The target is a DUF2513 domain-containing protein from Pseudomonadota.

Target sequence: MKLDKDLVRQILLTIESNDQPPLGWMTLKIDGHSPEFVSYQVMQLHDAGFIVGEKLGGLNHFEWQPKRLTYKGHEFLDTVRDGEIWRRTKAGAEKAGVAGLGVLLELGKAYGKEVLKEKLGIELP

Starting antibody Fv, numbered sequentially along each chain: VH: QVQLQESGAGLVKPSETLSLTCGVAGGSISGSSWSWIRQPPGKGLEWIGEIELDASKNYNPSLKSRVTISVDTSKSQFSLKLSSVTAADTAVYYCARRSDNSEDYSGLAYWGQGTLVTVSS VL: DIQMTQSPSILSASVGDRVTITCRASQSIDDALAWYQQKPGKAPTLVIYDASNLQSGVPSRFSGTESGTEFTLTISSLQPDDFATYYCQQDYSSPYTFGQGTKLEIK

In silico complex, binder last:
């Protein structure tokens, strides 16, 4: 199973949209993806430190569920929340042949600075 | 297959608010980017703005002060409001959606059939 | 704002001709360029995305290329169904502007 960039971002948005206190694990339902594939993304997000997640599957069942975003997960989501920045980030990652979440975060920050300069004249250090 | 259909009043008086709704069938409204585009009769296309639920909104700066795009997930609809209209706002209005393919980075793959809105007293 | 300049504004051609339509961006837009076909009274339809990728269901006689800020739509052998108005659009930086259009007419 591969890291799916758009699914990862959608999972983070879905976790953030939960206004309830993070007292329990969330069951994710995301159209167009198998539960196992969603669970794989959740596992990768947990391993990368973007979410607090838990393995809930048994010996014959693969399941991961998230509880909340970490601070790093919030930072990533806020960096790539804007669709224009996200599309540039994906395109840059594809051209550079990179797929890691940490590299996506750094690309998103770079493109976010570029957009701020282009549209508002703001230049960040 | 995603299908889009515009609806709303075809005639709006000057200084009032243009209000349109796009009905969405055959796909989820969350996780996608939804756009409004307009075309004055006999003229080119103008991008009005886009919305991605729970993520972001972007509006054409030339219209930003008058435009609101919103989503109603319970009705599978998104909407356009354009306030303080003049004759210059007379156009065919289209709703549109980006491709479902995660590797597609440009272009609007799905369009409604369009609805003419005339601004006249 | 990024300006998209199409040429020609009107193109007359015969069935079987090879035709090209160009679109120039006022600044770099990477490959964030789409081509649309629009027939009278109808919505635009996506032909090319990301400058060179053929949209599903579009005939292989359509192709797109890019060189710097210049983008080209080519129809290798014009068919009766291809007579329409063509628009380019950049979606690199909002507002996502369109070219003014090229009307492809039967000669």

All structures and outcomes here are computed predictions, untested by experiment.

## Trial 1: light Ser93Arg

Q: Light Ser93, in CDR-L3, only brushes the target's Glu84, Arg88, Glu118 and Lys119. What does arginine do here?

A: Predicted binding is sharply reduced relative to the start, which remains the running best. The variant has no reliable pose from which to read contacts. A long, positive side chain may be hard to fit among these mixed charges.

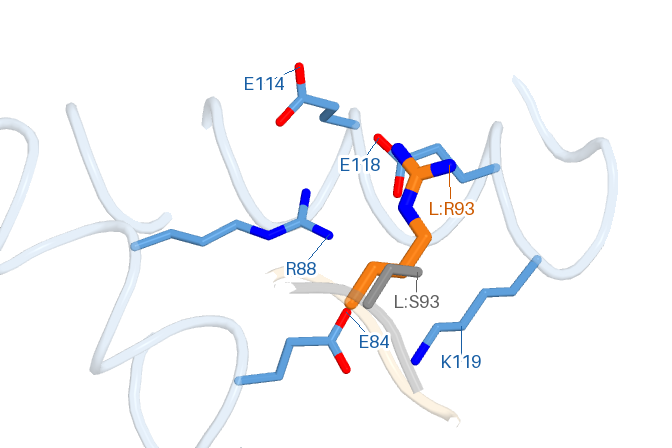
Light Ser93Arg overlaid on the earlier pose, with the old side chain gray, the new one orange, and target residues, including Glu84, Arg88 and Lys119, blue. Throughout, dashed lines are the polar contacts of just the one model drawn; a bond that most other predictions lack is treated as absent in the text.

## Trial 2: heavy Ser102Thr

Q: Heavy Ser102, in CDR-H3, rests against the target's Asp6. How does threonine compare?

A: Predicted binding is essentially unchanged, so the swap is not kept. Threonine meets the same aspartate, and its extra methyl group appears to add little.

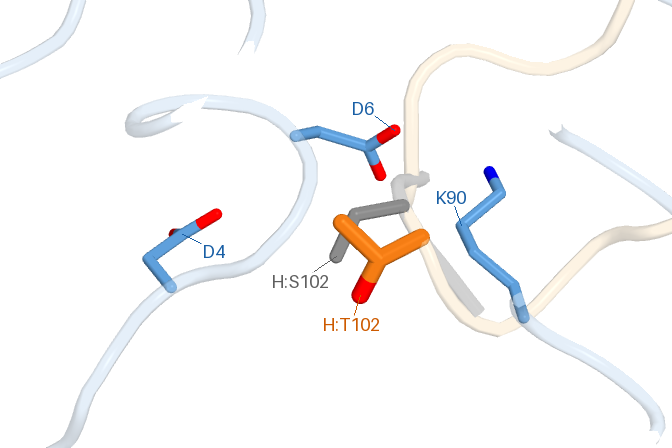
Heavy Ser102Thr beside the target's Asp4, Asp6 and Lys90.

## Trial 3: heavy Glu52Asp

Q: Heavy Glu52, in CDR-H2, forms a salt bridge with the target's Arg9. What follows a swap to aspartate?

A: Predicted affinity falls, and glutamate stays. The salt bridge survives, but heavy Asp54 loses its backbone hydrogen bond to the target's Arg81, and heavy Ser102 parts from the target's Asp6. Reaching Arg9 with a shorter side chain may shift the binder at the expense of these contacts.

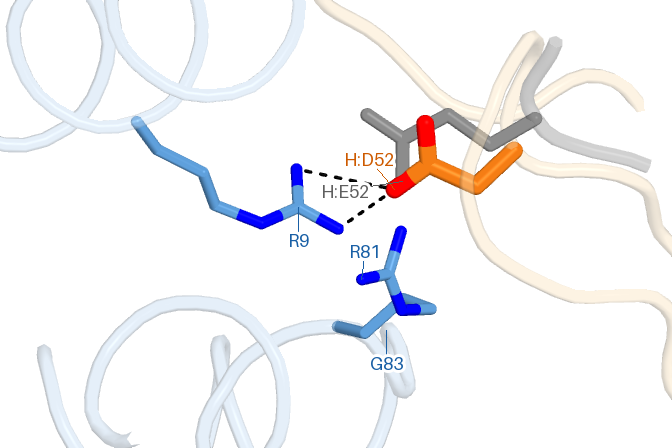
Heavy Glu52Asp with the target's Arg9, Arg81 and Gly83.

## Trial 4: light Asp91Arg

Q: Light Asp91, in CDR-L3, makes glancing contact with the target's Arg87. What if it becomes arginine?

A: The swap is computed to be strongly unfavorable and is dropped. No dependable complex emerges. Reversing the charge beside Arg87 plausibly turns attraction into repulsion, while also adding bulk.

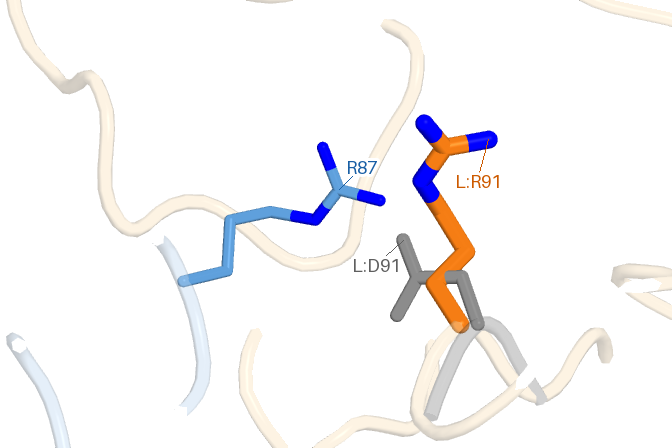
Light Asp91Arg overlaid on the earlier pose, next to the target's Arg87.

## Trial 5: heavy Ser102Asn

Q: How does asparagine fare in place of heavy Ser102, which lies against the target's Asp6?

A: The modelled interaction gets stronger, and this variant becomes the running best. Asn102 still touches Asp6, and the contact changes lie elsewhere. Heavy Gly31 gains a backbone hydrogen bond to the target's Gln10, and heavy Asp104 settles against the target's Lys90 and Ala91. Heavy Tyr105 gives up its contact with Lys90 and its hydrogen bond to the target's Glu94. Since serine and threonine also touch Asp6, the benefit may come from how asparagine seats the loop.

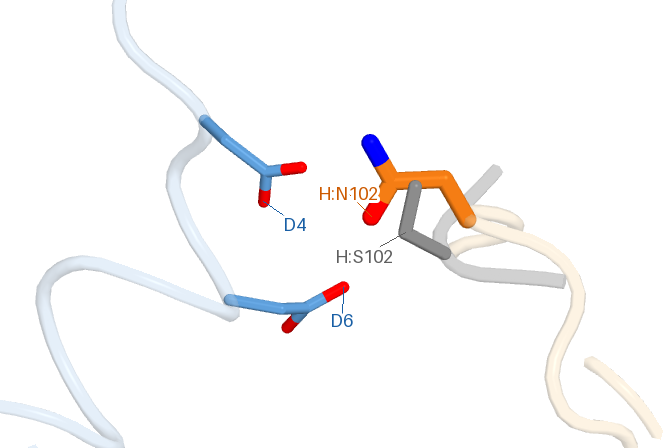
Heavy Ser102Asn beside the target's Asp4 and Asp6.

## Trial 6: heavy Arg98Trp

Q: Heavy Arg98, in CDR-H3, lies against the target's Arg87, bringing two positive charges together. What happens with tryptophan?

A: Predicted affinity falls far below that of the running best, so arginine stays. The binder can no longer be placed with confidence. Tryptophan removes the like-charge pairing, but its rigid rings may not fit the space arginine occupies.

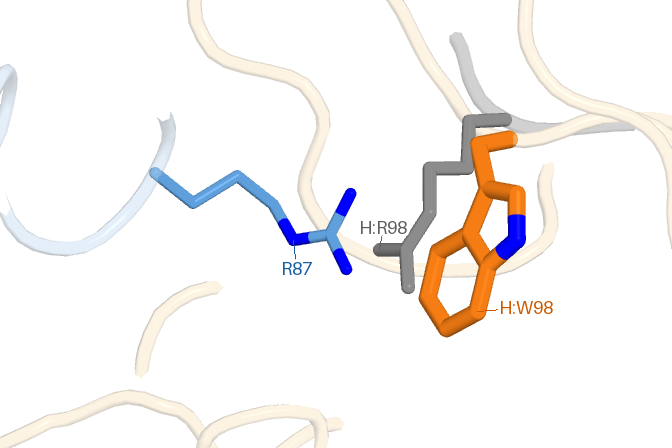
Heavy Arg98Trp overlaid on the earlier pose, with the target's Arg87.

## Trial 7: heavy Arg98Lys

Q: What about lysine in place of heavy Arg98, against the same target Arg87?

A: The modelled interaction again gets much weaker, leaving no trustworthy pose, and the swap is discarded. Neither an aromatic ring nor a positive charge alone replaces arginine. Its flat guanidinium group may stack on that of Arg87 or organize nearby binder residues.

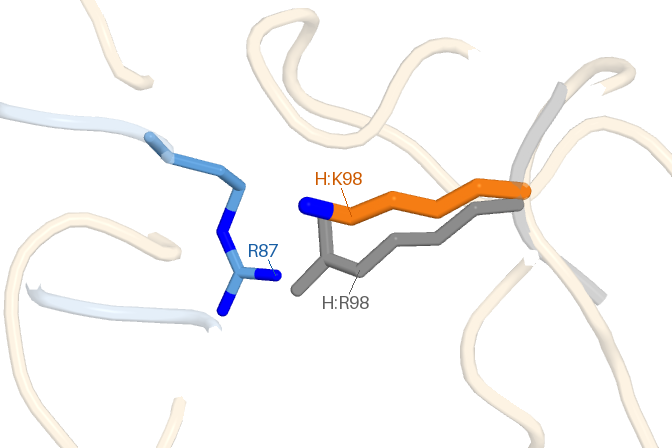
Heavy Arg98Lys overlaid on the earlier pose, with the target's Arg87.

## Trial 8: light Tyr92Gln

Q: Light Tyr92, in CDR-L3, leans on the target's Arg88, makes a backbone hydrogen bond to it, and also hydrogen-bonds to the target's Glu114. How does glutamine do?

A: Predicted binding is greatly reduced, and tyrosine is retained. The new pose is too uncertain to interpret. Glutamine can form hydrogen bonds too, so the likely missing piece is the ring, which offers arginine a broad face and holds the hydroxyl out toward Glu114.

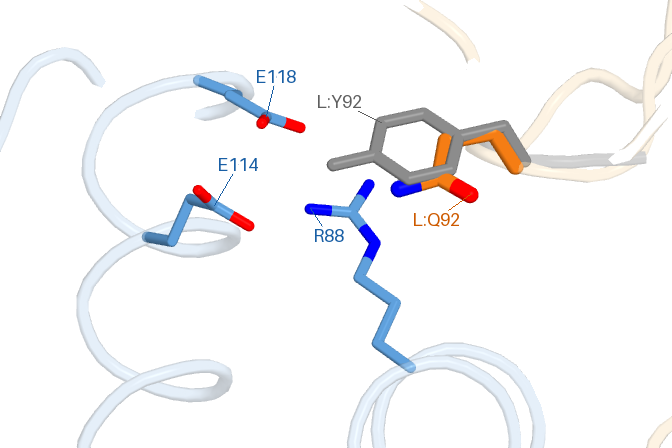
Light Tyr92Gln overlaid on the earlier pose, with the target's Arg88, Glu114 and Glu118.

## Trial 9: light Asp30Gln

Q: Light Asp30, in CDR-L1, forms a salt bridge with the target's Lys95. What is the effect of glutamine?

A: Predicted affinity drops steeply, and the running best stands. No binding arrangement is clearly supported. A neutral amide cannot form the salt bridge, which suggests that this charge pair helps anchor the light chain.

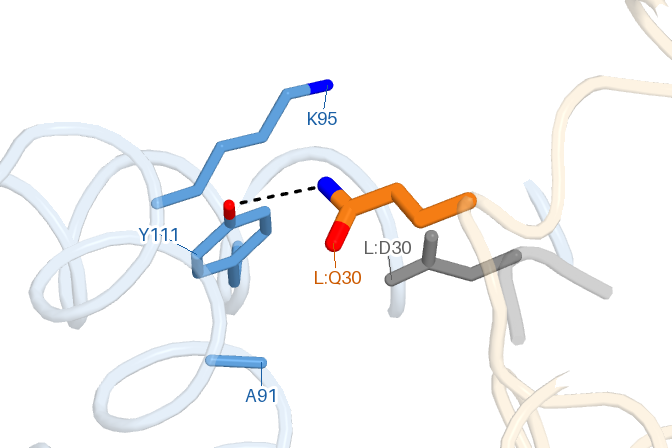
Light Asp30Gln with the target's Ala91, Lys95 and Tyr111.

## Trial 10: heavy Ser28Asn

Q: Heavy Ser28, in CDR-H1, just grazes the target's Asp31. What does asparagine change?

A: Predicted binding stays about level, and the swap is not carried forward. Asn28 hydrogen-bonds to that aspartate, but heavy Gly31 loses its backbone bond to the target's Gln10. The gain and loss may cancel.

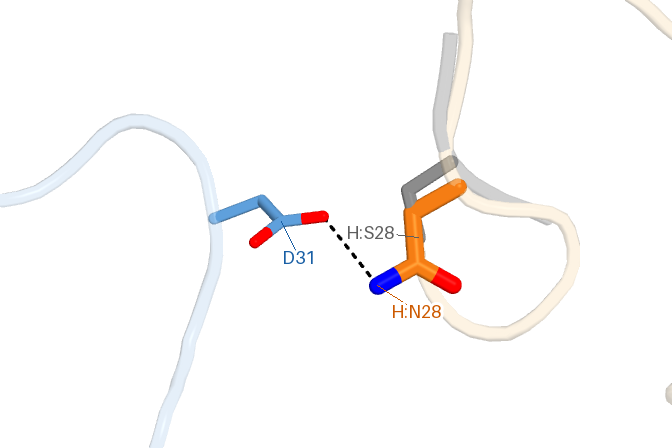
Heavy Ser28Asn beside the target's Asp31.

## Trial 11: heavy Asp104Lys

Q: Heavy Asp104, in CDR-H3, sits on a target helix, touching Lys90 and Ala91, hydrogen-bonding to the Ala91 backbone and lying near the negative Glu94. What happens with lysine?

A: Predicted affinity rises, making this the running best. Lys104 lacks the hydrogen bond but still touches Lys90 and Ala91, and now lies against Glu94 in a salt bridge. Relief of the repulsion between the two acids is a likely contributor.

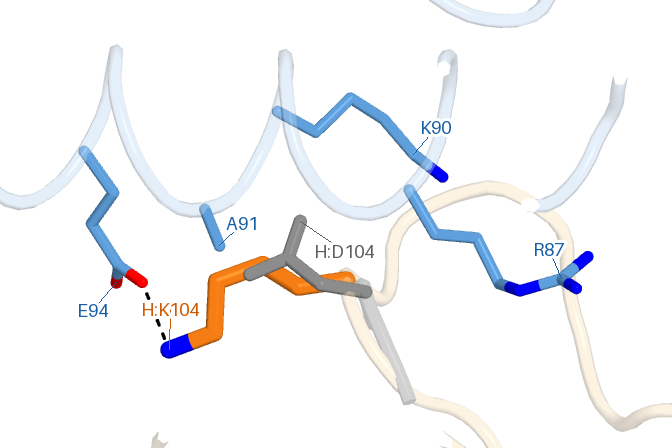
Heavy Asp104Lys with the target's Arg87, Lys90, Ala91 and Glu94.

## Trial 12: heavy Lys104Gly

Q: Heavy Lys104 contacts the target's Lys90 and Ala91 and pairs with its Glu94. How does glycine compare?

A: The swap is computed to be favorable, and glycine replaces lysine in the running best. Gly104 only skims the target's Arg87, Lys90 and Ala91. However, heavy Asn101 gains a backbone hydrogen bond to Lys90, and heavy Asn102 bonds to the backbone of the target's Lys5. Against that, heavy Glu103 comes near the like-charged Glu94, and light Ser94 loses a hydrogen bond to the target's Glu84.

The salt bridge thus looks dispensable. Lysine and glycine both remove the acid at position 104, and glycine's flexibility may also let neighboring residues fit more closely.

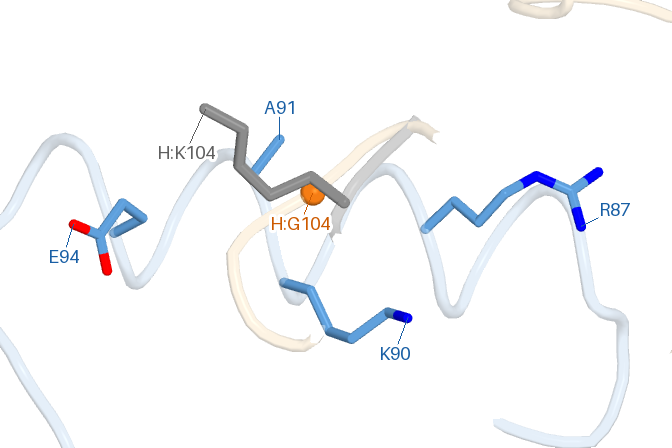
Heavy Lys104Gly with the target's Arg87, Lys90, Ala91 and Glu94.

## Trial 13: heavy Gly31Phe

Q: Heavy Gly31, in CDR-H1, makes a backbone hydrogen bond to the target's Gln10. What does phenylalanine do in its place?

A: The modelled interaction is about as strong as before, so glycine stays. Phe31 lies against the target's Gln10, Leu13 and Thr14, but the hydrogen bond is gone. The added packing may merely offset that loss.

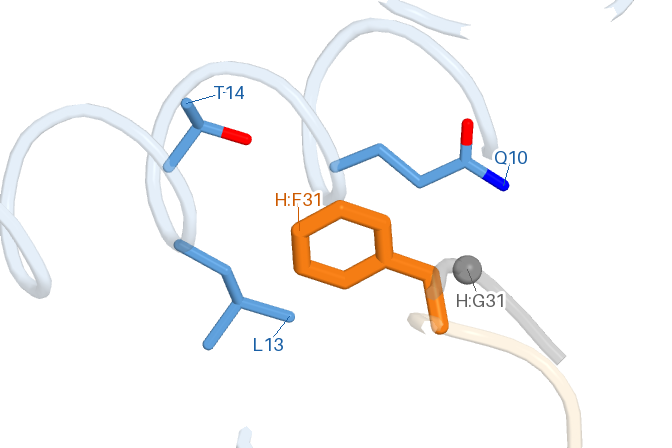
Heavy Gly31Phe with the target's Gln10, Leu13 and Thr14.

## Trial 14: heavy Tyr105Val

Q: Heavy Tyr105, in CDR-H3, now rests on the target's Arg87, Arg88 and Ala91. What comes of a swap to valine?

A: Predicted binding is reduced, and tyrosine is kept. Val105 scarcely reaches Arg87, and light Ser93 and Ser94 lose hydrogen bonds to the target's Lys119. Valine is probably too short to cover this stretch of helix, and the effect seems to spread to the light chain.

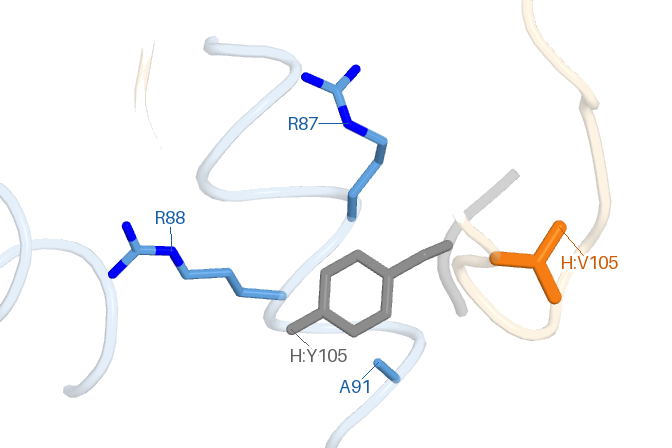
Heavy Tyr105Val with the target's Arg87, Arg88 and Ala91.

## The overall best

The best design carries heavy Ser102Asn and Asp104Gly. Its predicted binding is much stronger than that of the start, and its interface is modelled with confidence.

Best design: VH: QVQLQESGAGLVKPSETLSLTCGVAGGSISGSSWSWIRQPPGKGLEWIGEIELDASKNYNPSLKSRVTISVDTSKSQFSLKLSSVTAADTAVYYCARRSDNNEGYSGLAYWGQGTLVTVSS VL: DIQMTQSPSILSASVGDRVTITCRASQSIDDALAWYQQKPGKAPTLVIYDASNLQSGVPSRFSGTESGTEFTLTISSLQPDDFATYYCQQDYSSPYTFGQGTKLEIK

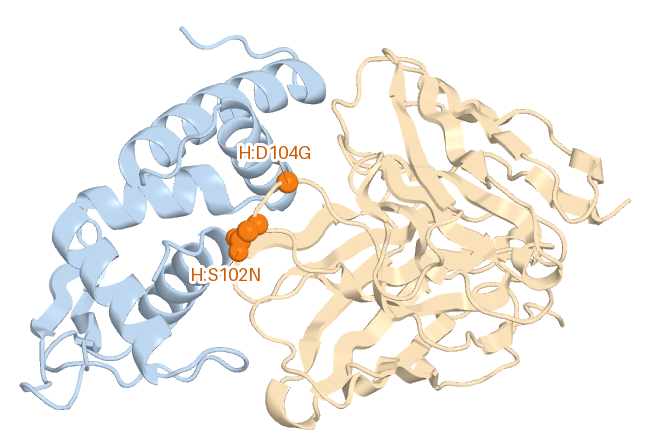
The whole complex, with the target pale blue, the binder pale orange and the side chains that differ from the start as orange spheres.

## What this target wants

The predictions favor acids facing the target's positive residues: light Asp30 at Lys95, heavy Glu52 at Arg9, where glutamate outperforms aspartate, and light Asp91 near Arg87. Heavy Glu50 and light Asp31 also form salt bridges, with Arg87 and Lys95 respectively, though no trial tests them.

Around the target's Arg87 and Arg88, they favor side chains with broad, flat groups: heavy Arg98, heavy Tyr105 and light Tyr92. In CDR-H3, they prefer asparagine at heavy 102 and glycine at heavy 104, where lysine comes second and aspartate last.

They disfavor arginine at light 91 or 93, neutral glutamine at light 30, lysine or tryptophan at heavy 98, and loss of the ring at light 92 or heavy 105. Asparagine at heavy 28 and phenylalanine at heavy 31 trade one interaction for another, with no clear predicted gain.